# Mutating a nanobody against a Dyadobacter lipocalin-like protein

The target is a lipocalin-like domain-containing protein from Dyadobacter.

Target sequence: MLFKKTVIYILICLATGLTFACDRAAGTPQEAAEMLTASSRWKIEEIAVNDAVTFKDGKMTQQFGGVDFQRYMETVEIKKDGVFSGVFNGESTPFLLKWQITDKNITIGAAEGGSKGEWTVRPDDVRQDSFVMKTRSTAYDYPRMTTIALKFKAER

Starting nanobody, numbered sequentially along the chain: EVQLVESGGGLVQTGGSLRLSCTASGSLFRYYTFGWYRQVPGTQYELVAGINSGGSTKYEDSVKGRFTISRDNAKNTLYLQMNSLKPEDTGMYYCAGHTFIFPELSWGQGTQVTVSS

The predicted pose of the binder on its target:
């Protein structure tokens, strides 16, 4: 009797340990899409420029390049029908983009053709309650290439 | 996305002035960060002046105090007032813009500025 209770306790501890490990990155683009669409809304937490955090929790932490903190994506929704809906800070009218799964990642871009550039989401940047989307552009520190990373947290 | 058309270039003598205009299509103009870029033949493009969606400006050192970038959101128009022009200001001038929605630059066709001695 005591050995069976001890084994049950060990299994409960192992399940608890697996519960902590369940806050892990997505393994595939399909799993990432399932995690992204499971939350109704995502709120901006950080903006990083070339891996340096320049904006956190509504405050600029350091100045870099031409990043426009007057107009940033404050909240986003990633919908199962392929729509990415974003709202700029201080606005109420959303703008719409399209997202799709590729072999390696998720891409987010204009709903119509002819747009310049796109955002990417790698599976290893997607967790239960956070994700990162990234782009590269010369627009922020011309002519140098800049990586822009937007980190979002799930809004409860 | 935005489509951009420049105008106002031309030939001017040293010390003269020109005003470049850039008219944009679309309803998202007010969200864009814009810049004026120039290319001297045989060189890379350089940012001359920039203006963000909130109206904050920046300038290349060689034009600071002589050039003024501005925008009129009601007219979807970007301007570059160029005063005290020098021969080294000669080049093809382009307007270009981006936003977090469309992060790569969208470019106009360019307008030639030639400053004679």
């Amino acid at each position: 009797m005591l050995f069976k209770k001890t084994v049950i306790y060990i299994l409960i501890c192992l399940a608890t340990g697996l519960t902590f490990a369940c806050d892990r990155a997505a393994g595939t683009p399909q799993e990432a899409a399932e995690m992204l669409t499971a939350s109704s809304r995502w709120k901006i937490e950080e903006i990083a420029v070339n891996d340096a955090v320049t904006f956190k929790d509504g405050k600029m932490t350091q100045q870099f390049g031409g990043v426009d903190f007057q107009r940033y994506m404050e909240t986003v929704e990633i919908k199962k029908d392929g729509v990415f809906s974003g709202v700029f800070n201080g606005e109420s009218t959303p703008f719409l983009l399209k997202w799709q799964i590729t072999d390696k990642n998720i891409t987010i871009g204009a709903a119509e053709g002819g747009s310049k550039g796109e955002w990417t989401v790698r599976p290893d940047d997607v967790r239960q309650d956070s994700f990162v989307m990234k782009t590269r552009s010369t627009a922020y520190d011309y002519p140098r290439m800049t990586t822009i990373a937007l980190k979002f947290k799930a809004e409860r | 996305e935005v489509q951009l058309v420049e105008s106002g270039g031309g030939l001017v003598q040293t010390g003269g002035s020109l005003r470049l205009s850039c008219t944009a299509s679309g309803s998202l103009f007010r969200y864009y960060t814009f810049g004026w870029y120039r290319q001297v033949p045989g060189t890379q493009y350089e940012l001359v002046a920039g203006i963000n969606s909130g109206g904050s400006t920046k300038y290349e050192d060689s034009v600071k105090g002589r050039f003024t970038i501005s925008r009129d959101n009601a007219k979807n128009t970007l301007y570059l007032q160029m005063n005290s022009l020098k021969p080294e200001d000669t080049g093809m001038y382009y307007c270009a813009g981006h936003t977090f929605i469309f992060p790569e630059l969208s470019w106009g066709q360019g307008t030639q500025v030639t400053v004679s001695s």

Every structure and binding outcome here is a computational prediction, not a measurement.

## Threonine in place of Asn52

The binder's Asn52, in CDR2, rests against target Asp68. With the parent sequence as reference, predicted affinity following the mutation to threonine is roughly maintained. Threonine touches the same aspartate, suggesting that either small polar side chain serves. Asn52 stays.

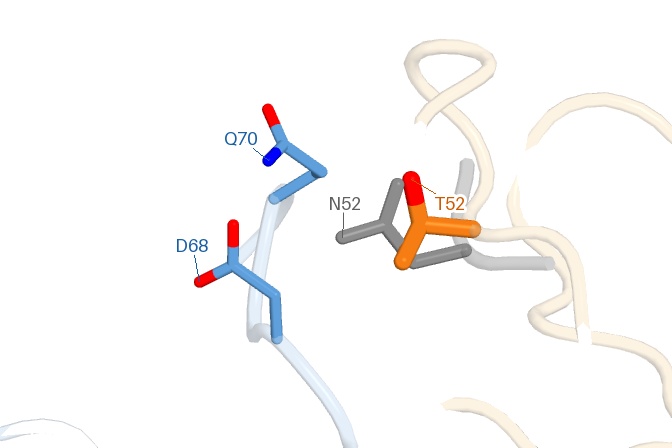
Threonine (orange) in place of Asn52 (gray), with target Asp68 and Gln70 (blue). In every panel, a dashed line is a polar contact in that particular model; a bond that most other predictions lack is treated as absent in the text.

## Lysine in place of His98

His98, in CDR3, lies against target Ala139 and Tyr140. Looking at lysine here, the computed binding verdict is unfavorable. Lysine keeps both partners, though binder Phe102 loses target Ser115. A flat ring may fit this surface better than a flexible, charged chain. His98 is retained.

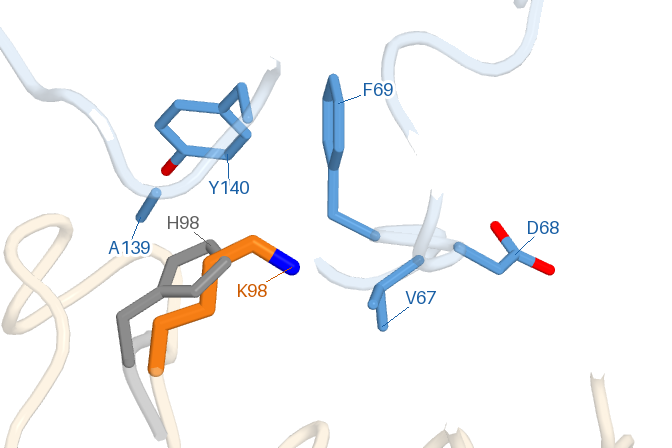
Lysine in place of His98, with target Ala139 and Tyr140.

## Arginine in place of Tyr31

Tyr31, in CDR1, contacts target Arg71, Phe88 and Glu91. If arginine is introduced, the prediction for binding is essentially no change. The new side chain keeps Phe88 and forms a salt bridge with Glu91 but leaves Arg71, so gain and loss may cancel. The mutation is not kept.

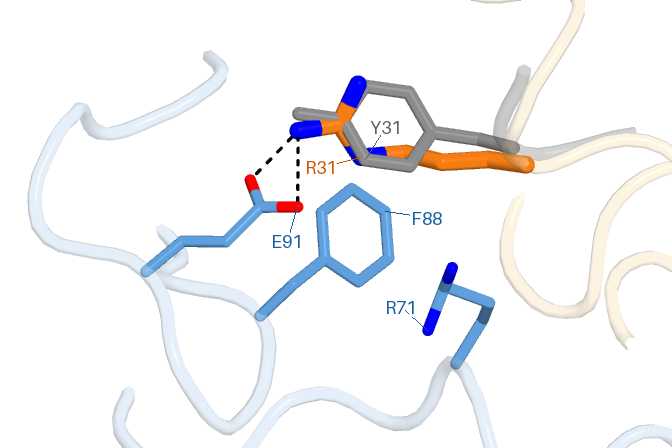
Arginine in place of Tyr31, with target Arg71, Phe88 and Glu91.

## Leucine in place of Tyr31

Leucine now replaces the same tyrosine beside target Arg71, Phe88 and Glu91. Bearing this mutation, the binder is predicted to bind more strongly. Leucine sits against Arg71 and Phe88, while hydrogen bonds appear elsewhere to target Ala139, Tyr140 and Tyr142. A smaller side chain may let the whole binder settle better. This mutant becomes the parent sequence.

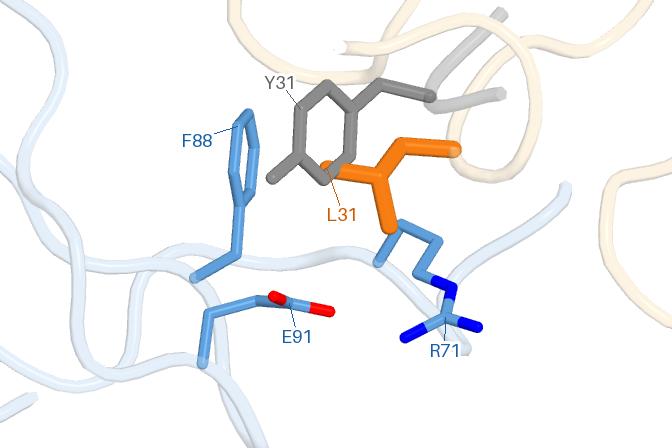
Leucine in place of Tyr31, with target Arg71, Phe88 and Glu91.

## Serine in place of Thr99

Thr99, in CDR3, only grazes target Phe88 and Tyr140. With serine in place, the modelled binder appears to match the parent sequence. Serine makes no lasting target contact, and other contacts are both gained and lost. Threonine's methyl group seems to matter little at this stage. Thr99 stays.

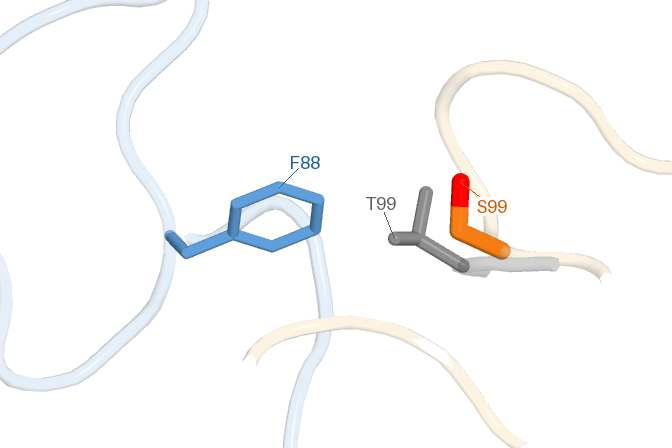
Serine in place of Thr99, with target Phe88.

## Arginine in place of Leu105

Leu105, in CDR3, leans on target Ala139. Following the mutation to arginine, predicted affinity decreases sharply. Arginine touches target Ala139 and Tyr142 and hydrogen-bonds to the alanine's backbone, so its contacts do not explain the drop. Partly burying a charge may be the cost. Leu105 is retained.

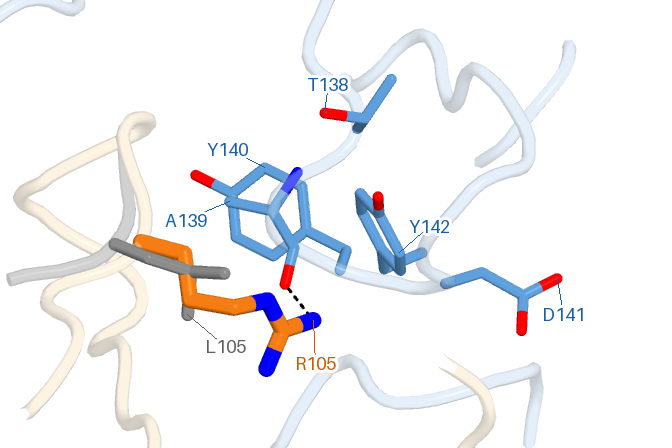
Arginine in place of Leu105, with target Ala139 and Tyr142.

## Glycine in place of Ser53

Ser53, in CDR2, hydrogen-bonds to target Asp68 through both backbone and side chain. For glycine, the predicted binding verdict is unfavorable. It merely brushes target Asp68 and Arg71, and binder Thr33 also loses its bond to Asp68. The serine probably helps organize polar contacts around that carboxylate, and it stays.

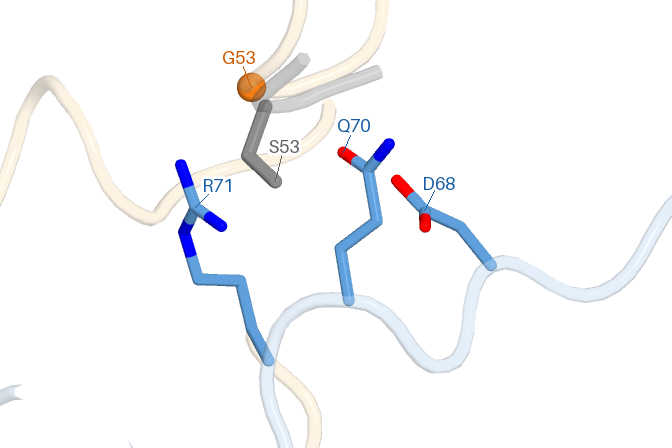
Glycine in place of Ser53, with target Asp68 and Arg71.

## Arginine in place of Pro103

Pro103, in CDR3, nestles against target Gly117, Thr135 and Tyr140, its backbone hydrogen-bonded to Ser137. If arginine is introduced, the expected result is severely impaired binding. Arginine keeps Thr135 and Ser137 and bonds to the target backbone at Glu118 and Arg136, but leaves Gly117 and Tyr140. The new bonds apparently cannot replace proline's compact, rigid ring. Pro103 remains.

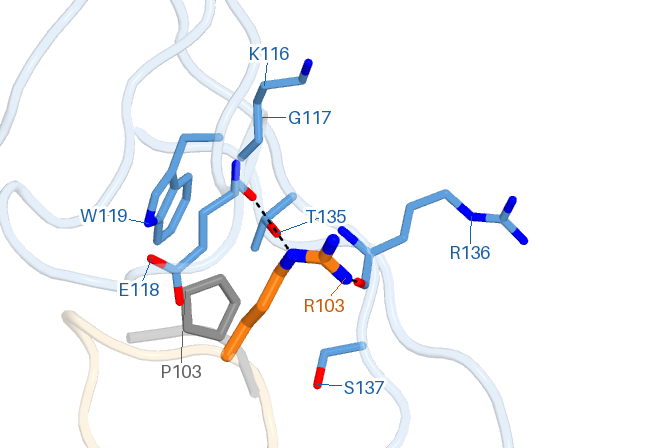
Arginine in place of Pro103, with target Glu118, Thr135, Arg136 and Ser137.

## Glutamate in place of Phe102

Phe102, in CDR3, touches target Leu97 in the parent sequence. Bearing glutamate instead, the binder is computed to bind more strongly. Glutamate only skims target Ala110 and Lys116, which hardly explains the gain. Its charge may suit the nearby lysine, or the loop may shift usefully, since binder Phe100 now reaches target Met73. Glu102 joins Leu31 in the parent sequence.

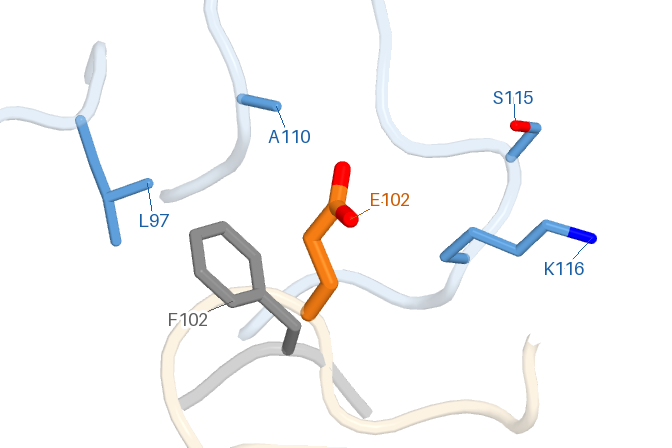
Glutamate in place of Phe102, with target Leu97, Ala110 and Lys116.

## Arginine in place of Phe100

Phe100, in CDR3, sits among target Phe69, Tyr72, Met73, Phe88, Trp119 and Leu150. With arginine in place, the modelled binder appears to fall far short of the parent sequence. Arginine hydrogen-bonds to the target backbone at Asp68 and Arg71 but loses the ring's packing. This hydrophobic pocket is probably a poor home for a charge. Phe100 stays.

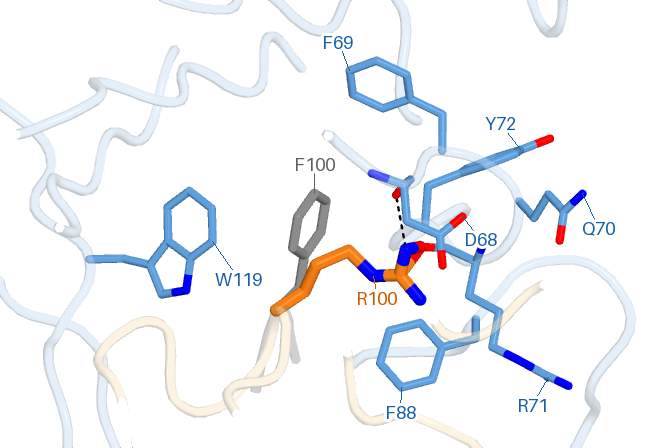
Arginine in place of Phe100, with target Asp68, Arg71, Tyr72 and Trp119.

## Tryptophan in place of Phe100

Tryptophan puts a larger aromatic ring into the pocket that Phe100 occupies. Relative to the parent sequence, predicted affinity decreases. The ring packs widely, adding target Ile47, Val67, Arg71 and Ile148 while leaving Phe69 and Met73, and binder Asn52 loses its hydrogen bond to target Asp68. The extra bulk may strain the fit. The mutant is set aside.

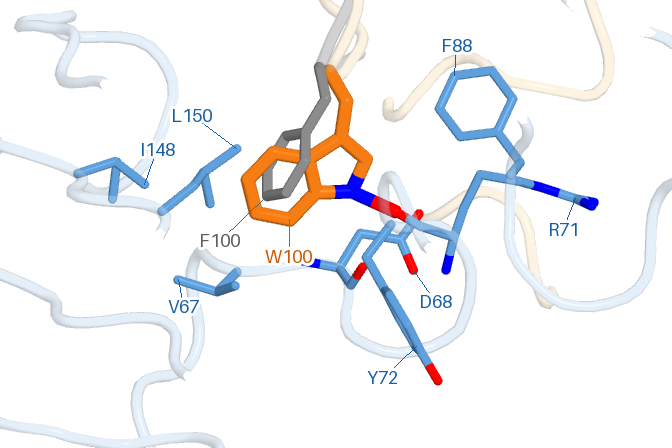
Tryptophan in place of Phe100, with target Val67, Tyr72, Phe88 and Ile148.

## Tyrosine in place of Glu104

Glu104, in CDR3, touches and hydrogen-bonds to target Lys116 and Thr138. Looking at tyrosine here, the computed binding verdict is favorable. It lies against target Ala110, Lys116 and Gly117, a surface that plausibly suits a broad, flat ring. Elsewhere, binder Lys58 gains a salt bridge with target Asp141. Tyr104 is carried forward.

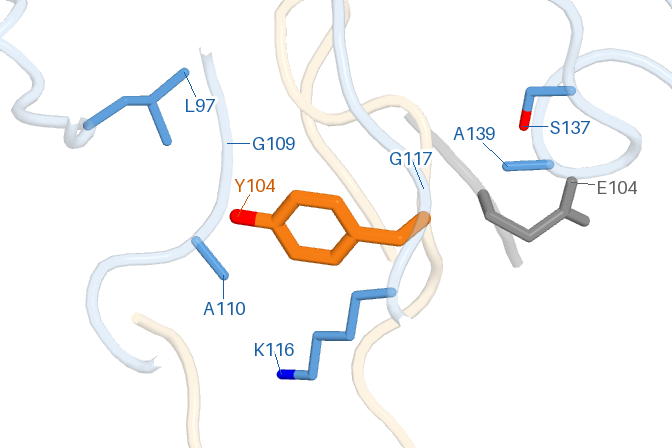
Tyrosine in place of Glu104, with target Ala110, Lys116 and Gly117.

## Histidine in place of Tyr104

The binder's Tyr104 now covers target Ala110, Lys116 and Gly117. If histidine is introduced, the prediction is a large impairment of binding. Histidine turns to target Glu118 and Ser137, hydrogen-bonding to Thr135 and the Arg136 backbone, and the salt bridge to target Asp141 disappears. The smaller polar ring seems unable to hold tyrosine's place. Tyr104 stays.

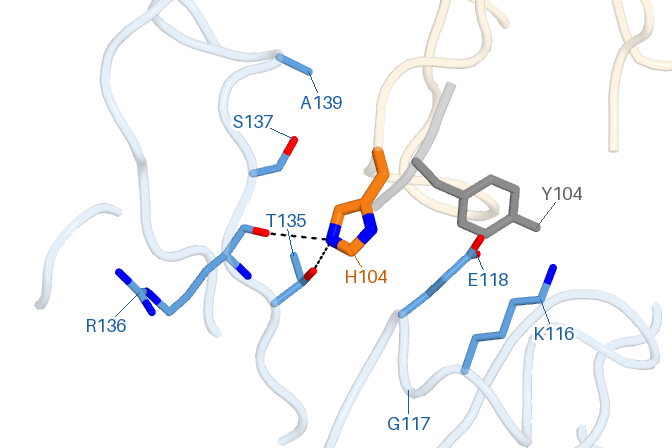
Histidine in place of Tyr104, with target Glu118, Thr135, Arg136 and Ser137.

## Isoleucine in place of Tyr104

Isoleucine swaps the ring over target Ala110, Lys116 and Gly117 for a branched hydrocarbon. Bearing it, the binder is expected to bind less strongly. Isoleucine keeps Lys116 and Gly117 but misses Ala110, and binder Thr99 loses target Phe88 and Phe95. Hydrophobicity without tyrosine's reach appears insufficient, and the parent sequence is unchanged.

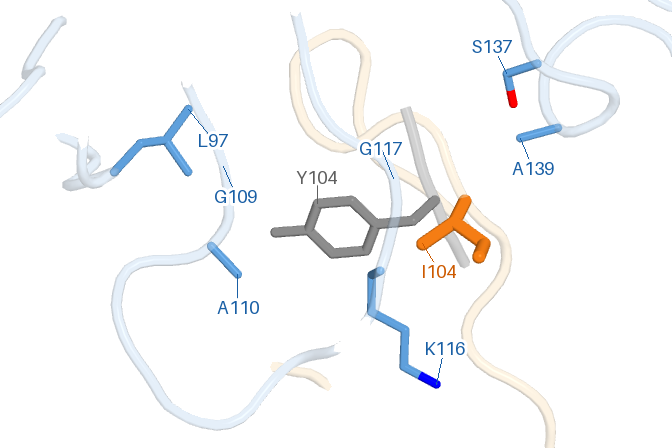
Isoleucine in place of Tyr104, with target Ala110, Lys116 and Gly117.

## Asparagine in place of Leu31

In the current parent sequence, CDR1's Leu31 contacts target Arg71, Phe88 and Glu91. With asparagine in place, the modelled binder appears to do about as well. The similarly sized side chain keeps Phe88 and hydrogen-bonds to Glu91, perhaps offsetting the lost Arg71 contact. Leu31 is retained.

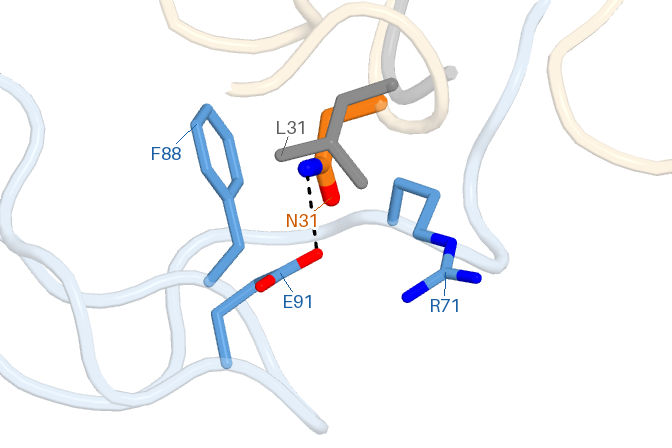
Asparagine in place of Leu31, with target Arg71, Phe88 and Glu91.

## Arginine in place of Ser53

CDR2's Ser53 holds target Asp68 through hydrogen bonds. Following the mutation to arginine, predicted affinity falls steeply. Arginine forms a salt bridge with target Glu91 but abandons Asp68 and presses against target Arg71. Lost bonds and repulsion between positive charges likely outweigh the new pairing. Ser53 remains.

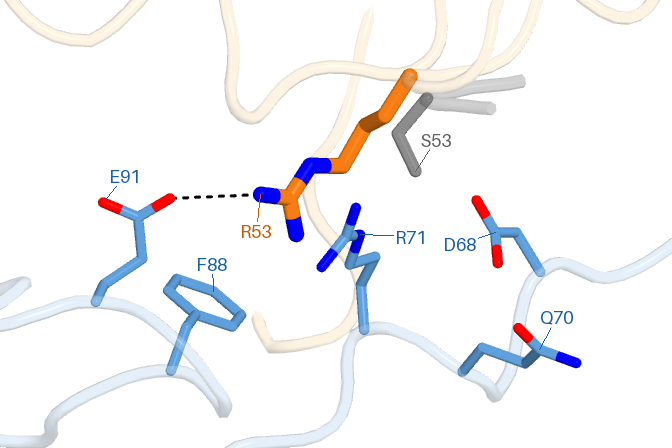
Arginine in place of Ser53, with target Asp68, Arg71 and Glu91.

## Arginine in place of Tyr104

Arginine brings a long, charged chain to where binder Tyr104 meets target Ala110, Lys116 and Gly117. For this mutant, the predicted binding verdict is strongly unfavorable. Arginine keeps Lys116 and Gly117 but misses Ala110, and its positive charge beside the lysine may add a penalty. Tyr104 is kept.

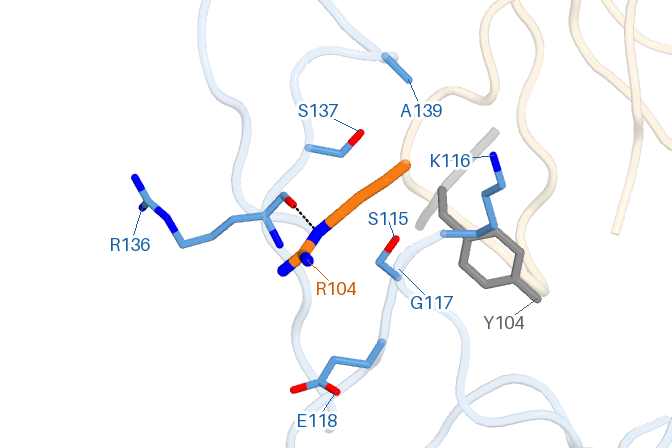
Arginine in place of Tyr104, with target Lys116 and Gly117.

## The resulting design

The best design carries leucine in place of Tyr31, glutamate in place of Phe102 and tyrosine in place of Glu104. It is predicted to bind far better than the starting nanobody, and its interface is modelled with confidence.

Final sequence: EVQLVESGGGLVQTGGSLRLSCTASGSLFRLYTFGWYRQVPGTQYELVAGINSGGSTKYEDSVKGRFTISRDNAKNTLYLQMNSLKPEDTGMYYCAGHTFIEPYLSWGQGTQVTVSS

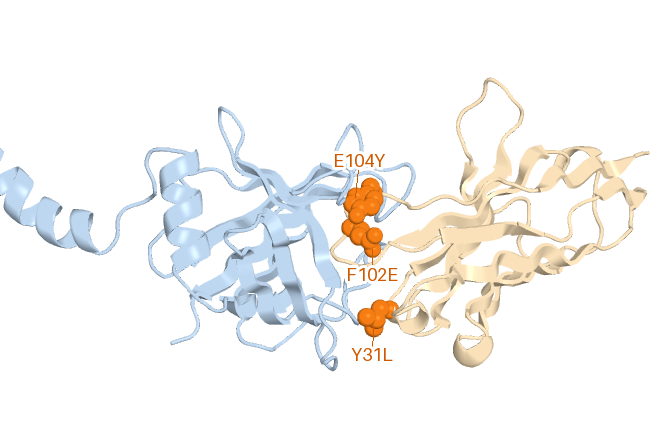
The final complex, with the target pale blue, the binder pale orange, and binder Leu31, Glu102 and Tyr104 as orange spheres.

## What this target wants from a binder

The predictions favor an interface built on CDR3. Binder Phe100 fills a hydrophobic pocket, where it outperforms both tryptophan and arginine. Its neighbor Ile101, never varied, lies against target Phe88, Phe95 and Trp119. The binder does best with proline at 103, tyrosine at 104, and His98 and Leu105 beside target Ala139. Position 102 needs no aromatic ring and fares better as glutamate.

Outside CDR3, the models favor binder Ser53 for its hydrogen bonds to target Asp68, and a medium-sized side chain, leucine or asparagine, at 31. Conservative changes at binder positions 52 and 99 make little difference.

The predictions disfavor glycine at 53, histidine or isoleucine at 104, and lysine at 98. They weigh heavily against arginine at 53, 100, 103, 104 and 105, even where it adds hydrogen bonds or a salt bridge.